Client: The target is the NADH:ubiquinone oxidoreductase 30kDa subunit domain-containing protein from Desulfovibrionaceae.

Target sequence: MFANEQAVSVDTLIPECQKRFDEGLRLVGVSVVELKKDDAFDLLYHFDKDLELSHLRLTVPRLEPVPSISGVYFPALLYENEIKDQFGVNFQNILIDFGCTLYLEPEVVKSPFCTFTYVKKEKGKEEA

Starting minibinder: NKLREQFDRRQLRRFLYRFYRRAKRYKRRYERSGGDDDDDDERAILLEFLSKFVEAYENGDEEEAVETLEEFYEKLAQ

Co-folded model of the target and the binder:
């Protein structure tokens, strides 16, 4: 838990991001924590202004649609694509959706939800 | 707002590199899949934009690469 953190919902995420954009905060990261026991994700949006960090926290069930903030903060499109590719978060309306192309690099470990799953190191892939 | 204002200089250079890698992979995936389920004025517009960006980046023209992103961002943010 961060000292300057505010909880949001899927309905308040974009307005709260817009408020911070208008105040001159820069988006410096997006991170995800998988809450396996709750079948949910914590998404954290990290902002900076004048050496002061602040955060938005969004907790969502695994399949819940999450609005993209890339229309407010363009840098978010890469974070959101990565999180979608690696964890399967259900982002909606990412400005540029690269469609799991991260998994096309030879060294990348494939996710079972992505259509190009074939990396042997993941074990227990195919069962019937 | 201008795209450059959302980044400091180091963040911008890292973003351009990472965006470039994703753009190239996306173009390769589209070419392999044949591109047939297309609806695809939007996809064609995206691919044209990505090709313009990739060319600028590969030529070492950072200013043109950023301008290409800014032009496309303005179109998408409408």
């Amino acid at each position: 838990m961060f000292a300057n953190e505010q909880a949001v919902s899927v309905d308040t995420l974009i307005p709260e991001c817009q408020k911070r954009f208008d105040e001159g905060l820069r988006l410096v990261g997006v991170s995800v924590v998988e809450l396996k026991k709750d079948d949910a994700f914590d998404l954290l949006y990290h902002f900076d202004k004048d050496l002061e960090l602040s955060h938005l926290r969004l907790t969502v069930p695994r399949l819940e649609p999450v609005p993209s903030i890339s229309g407010v903060y363009f840098p978010a499109l890469l974070y959101e694509n990565e999180i979608k590719d690696q964890f399967g978060v259900n982002f909606q309306n990412i400005l540029i959706d690269f469609g799991c192309t991260l998994y096309l690099e030879p060294e990348v470990v494939k996710s079972p939800f992505c259509t190009f799953t074939y990396v042997k190191k993941e074990k227990g892939k195919e069962e019937a | 707002n201008k795209l450059r204002e959302q980044f400091d200089r180091r963040q911008l250079r890292r973003f351009l590199y990472r965006f470039y890698r994703r753009a190239k992979r996306y173009k390769r995936r589209y070419e392999r899949s044949g591109g047939d389920d297309d609806d695809d004025d939007e996809r064609a517009i995206l691919l044209e934009f990505l090709s313009k960006f990739v060319e600028a980046y590969e030529n070492g023209d950072e200013e043109e690469a950023v301008e290409t992103l800014e032009e496309f961002y303005e179109k998408l943010a409408q």

Consultant: All structures and outcomes here are model predictions rather than laboratory measurements.

Client: Round 1 is D8E/Y26N. Binder D8 forms a salt bridge with target R26, and binder Y26 rests against target F98.

Consultant: It ranks worse. The binder shifts, with E8 only grazing target R26 and N26 meeting target F98 and F116. Losing the salt bridge or the aromatic ring could each be responsible.

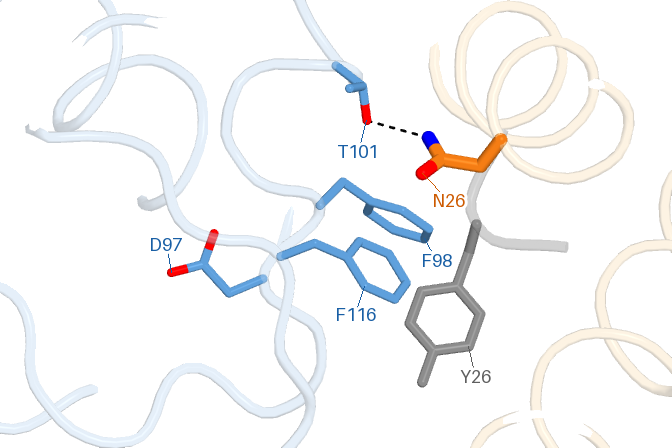
Y26N near target F98 and F116, with the old side chain gray, the new one orange and target residues blue. In every panel, a dashed line is a polar contact in that particular model; the description keeps to bonds found in a majority of the models.

Client: Round 2 tries N1L/R21A, where neither original residue has a lasting target contact.

Consultant: Predicted affinity hardly moves. Neither replacement engages the target either, which probably explains it. The parent sequence stays.

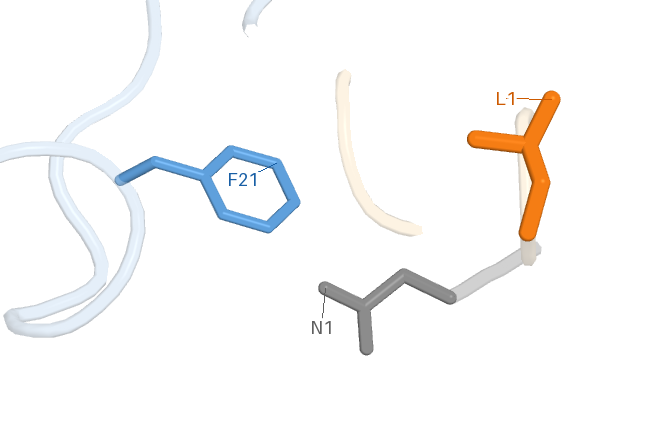
N1L, shown with target F21.

Client: What about Y26H/F49L in round 3? These binder rings touch target F98 and I96, respectively.

Consultant: The pair underperforms in silico. In an altered pose, H26 still meets target F98, but L49 loses target I96. Thinner cover over this hydrophobic patch may be the cost.

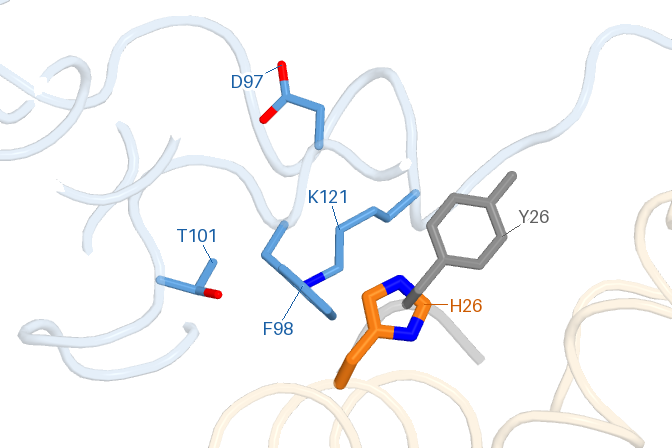
Y26H beside target D97, F98 and T101.

Client: Round 4 is Q6I/R29Y. Binder Q6 touches target F21 and P75 and hydrogen-bonds to the F74 backbone. Binder R29 bonds to the target's G99 backbone and touches T101 and F116.

Consultant: Predicted affinity falls sharply. I6 keeps only target P75, Y29 meets target T101 and L104, and the binder moves, its R22 switching from target D85 to E82. Both backbone hydrogen bonds disappear, a plausible cause.

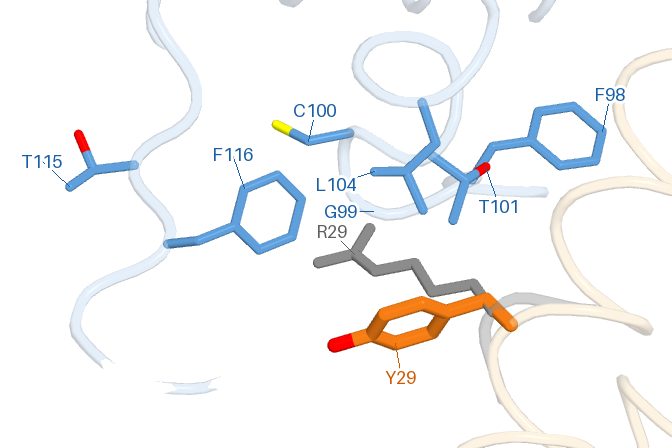
R29Y among target G99, T101, L104 and F116.

Client: Round 5 brings L3W/Y26I. Binder L3 lies against target F74, and Y26 against target F98.

Consultant: It ranks far worse. Both contacts survive in a shifted pose, I26 adds target F116, and binder E42 pairs with target K120. These contacts don't explain the drop.

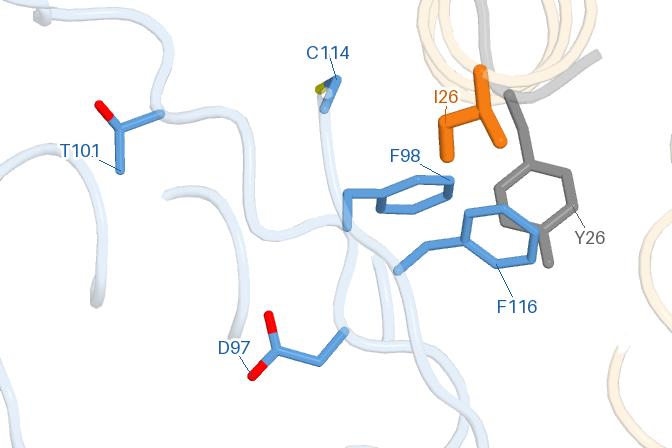
Y26I near target F98 and F116.

Client: In round 6, D8W/R22H changes the binder's salt-bridge partners for target R26 and D85. R22 also touches target F98.

Consultant: This is expected to reduce affinity. W8 lies against target R26, V28 and D48, while H22 touches target L78 and F98 and hydrogen-bonds to E82. Those contacts apparently cannot replace two charge pairs.

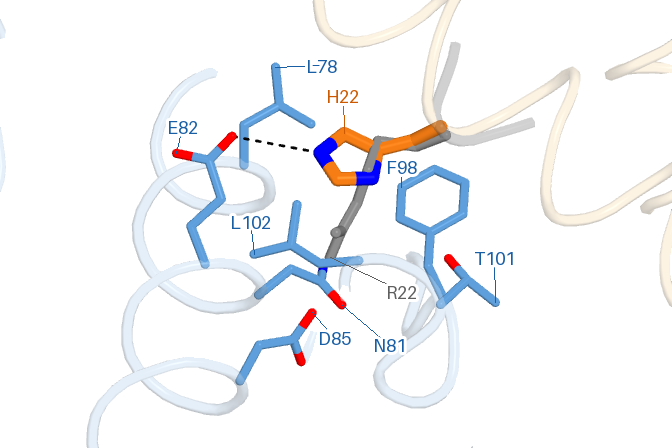
R22H with target L78, E82, D85 and F98.

Client: Round 7 is R21M/R25A. Binder R21 has no stable partner, and R25 touches target T101.

Consultant: It ranks about level, so neither mutation is kept. M21 stays unengaged and A25 just brushes target T101, suggesting that contact contributes little.

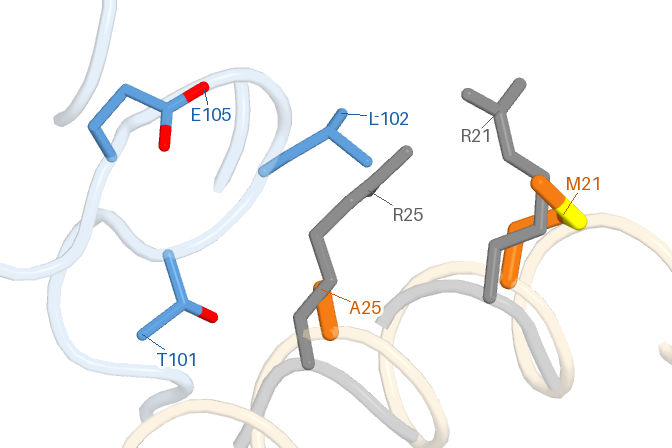
R21M/R25A with target T101, L102 and E105.

Client: And round 8, N1D/R29E? Binder N1 is unengaged, while R29 contacts the target's G99 backbone, T101 and F116.

Consultant: It is predicted to bind worse. The pose changes and D1 reaches target F21, but E29 only skims target T101. Glutamate cannot donate arginine's hydrogen bond, which may contribute.

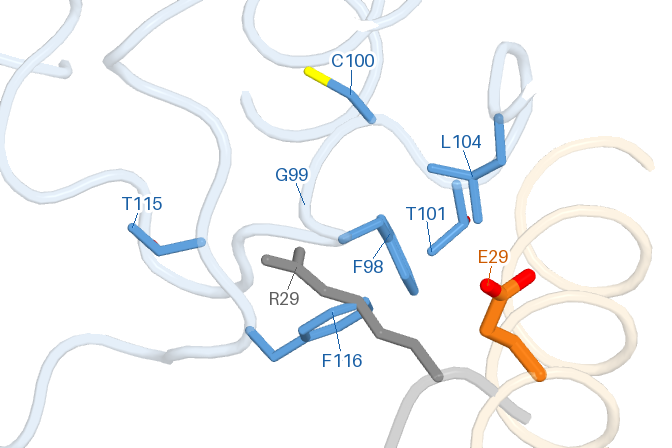
R29E near target G99, T101 and F116.

Client: Round 9 combines Q6Y/Y26Q. Binder Q6 contacts target F21, P75 and the F74 backbone, and Y26 contacts target F98.

Consultant: It underperforms badly in silico. The binder repositions, with Q26 still on target F98. Y6 meets target Y73 and P75 but loses F21 and the backbone bond, perhaps because tyrosine cannot match glutamine's geometry.

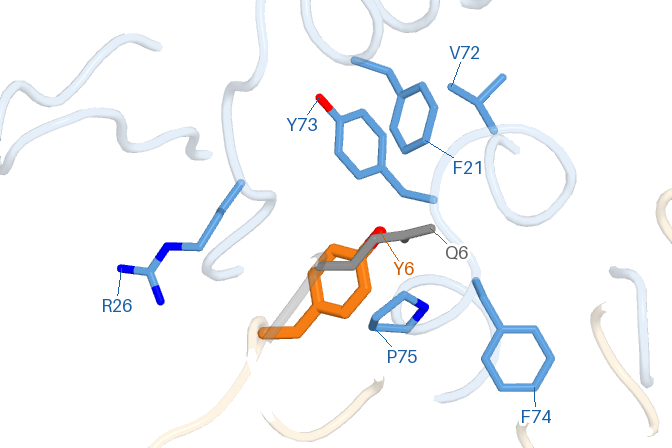
Q6Y among target F21, Y73, F74 and P75.

Client: Round 10 is L3I/R43L. Binder L3 touches target F74, while R43, on helix 2, has no consistent contact.

Consultant: Predicted affinity rises, and this becomes the parent sequence. I3 keeps target F74, and L43 has no steady partner. The benefit may come from a shift that brings binder F7 onto target F74 and bonds binder Q11 to the target's L27 backbone, though that bond also appears in losing variants.

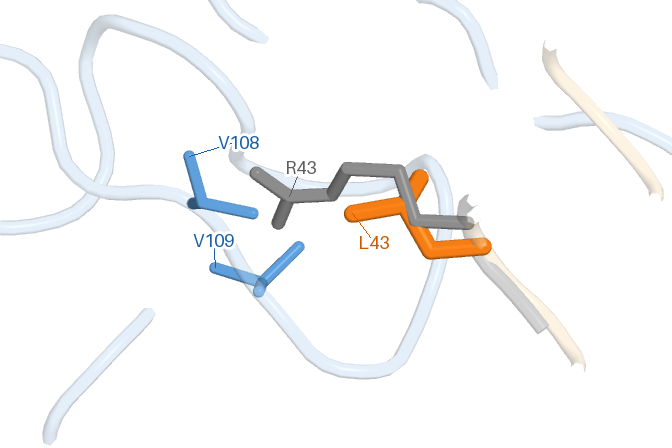
R43L with target V108 and V109, the old binder superimposed on the new pose.

Client: Round 11 tries R18K/Y73W. Binder R18 pairs with target E82. Binder Y73, on helix 3, bonds to the target's G71 backbone and touches F74 and L95.

Consultant: It outperforms the parent sequence in silico, and both mutations carry forward. K18 preserves the salt bridge as the pose adjusts, and W73 spreads across target S70 through F74, plus L95. The broader ring plausibly covers this loop better, although its effect isn't isolated.

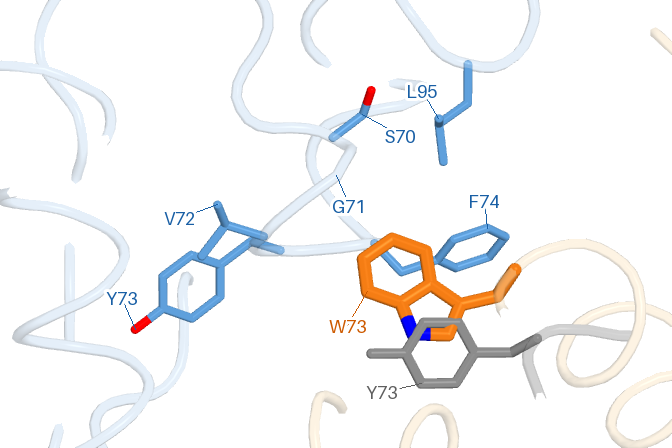
Binder Y73W beside target S70 through F74 and L95.

Client: Round 12 is F7L/L46Y. Binder F7 sits against target F74 and P75, and L46, on helix 2, against target I96 and F116.

Consultant: Predicted affinity falls steeply. L7 loses target F74, and Y46 lands on target P112 and F113 as the binder moves. Leucine may be too small at the first site, or tyrosine too bulky at the second.

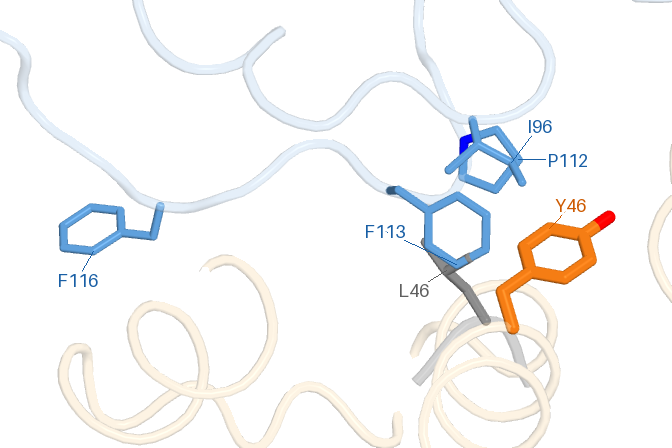
L46Y with target I96, P112, F113 and F116.

Client: How does Y26N/D38E fare in round 13? Binder Y26 now touches target F98 and T101, while D38, in a binder loop, has no regular partner.

Consultant: It ranks worse. The pose shifts, N26 scarcely reaches those residues, and E38 remains unengaged. Asparagine may be too short here.

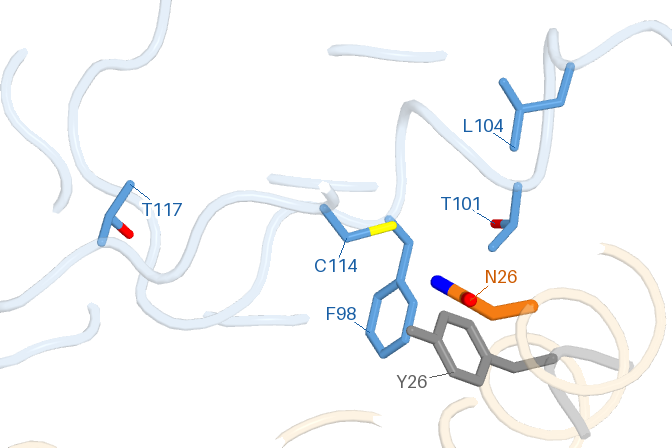
Y26N near target F98 and T101.

Client: Round 14 is Q6H/R22K. Binder Q6 holds target F21, P75 and the F74 backbone, while R22 pairs with target D85 and touches F98.

Consultant: It is predicted to bind far worse. H6 retains only target F21, and K22 touches target L78 and F98 without the salt bridge. Both losses may matter, and positive charge alone seems insufficient to hold target D85.

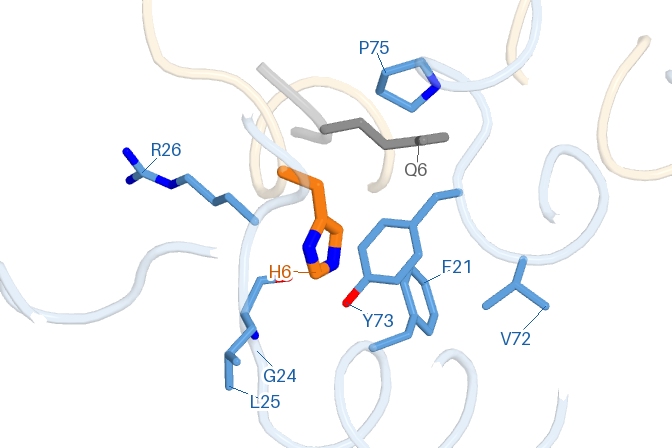
Q6H with target F21, Y73 and P75.

Client: Round 15 brings Q11F/R22P. Binder Q11 hydrogen-bonds to target R26, Y79 and the L27 backbone, and R22 engages target D85 and F98.

Consultant: This is expected to reduce affinity greatly. The binder shifts, F11 finds no lasting contact, and P22 touches target F98 and L102 with no salt bridge. Beyond the lost polar contacts, proline probably distorts helix 1.

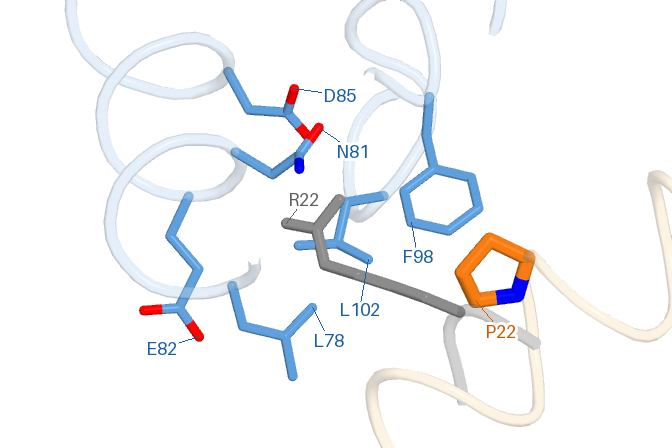
R22P near target D85, F98 and L102.

Client: Round 16 is Y26Q/D39K. Binder Y26 touches target F98 and T101, and binder D39 lacks a steady partner.

Consultant: The ranking is essentially unchanged, and the parent sequence stays. Q26 only brushes target F98, C100 and L102, and K39 is unengaged. The ring therefore seems dispensable here, and the contacts don't show why glutamine fares better than asparagine.

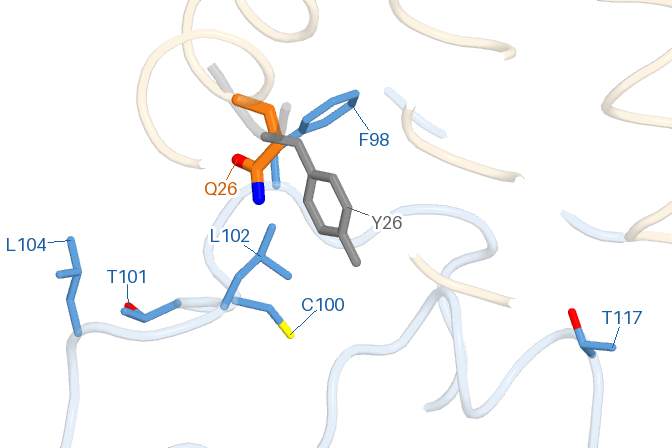
Y26Q with target F98, C100 and L102.

Client: Round 17 tries I3V/A77R. Binder I3 touches target F74, and A77, on helix 3, touches target G71.

Consultant: The pair is expected to enhance affinity and is kept. V3 retains target F74, R77 hydrogen-bonds to the target's G71 backbone, and binder L76 regains target L95. The new bond may secure the helix end, though either mutation could contribute.

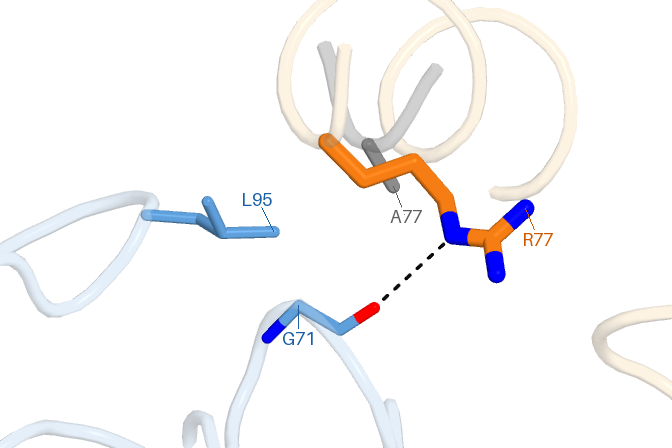
A77R near target G71 and L95.

Client: Which design is best overall?

Consultant: That one, which carries L3V/R18K/R43L/Y73W/A77R and ranks far better than the start, with a confidently predicted interface.

Its sequence is: NKVREQFDRRQLRRFLYKFYRRAKRYKRRYERSGGDDDDDDELAILLEFLSKFVEAYENGDEEEAVETLEEFWEKLRQ

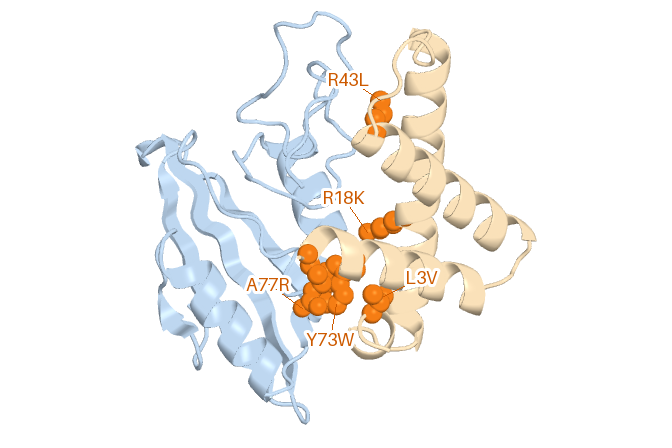
The final complex, with the target pale blue, the binder pale orange and side chains differing from the start as orange spheres.

Client: So what does this target want from a binder?

Consultant: The predictions favor hydrophobic cover over two patches. Binder V3, F7, F15, L69 and W73 gather around target F74 and P75, while binder F19, Y26, L46, F72 and L76 cover target L95, I96 and F98. The better designs have a compact aliphatic residue at binder position 3, phenylalanine at 7 and leucine at 46, and the best adds tryptophan at 73.

They also favor precise polar partners: binder Q6, Q11, R29 and R77 for target backbone hydrogen bonds, lysine or arginine at 18 for target E82, and arginine at 22 for target D85.

They argue against replacing binder Q6, R22 or R29, adding bulk at 3 or 46, asparagine at 26, and proline within helix 1. Binder positions 21 and 25 look tolerant. Since all mutations come in pairs, these single-position preferences remain inferences.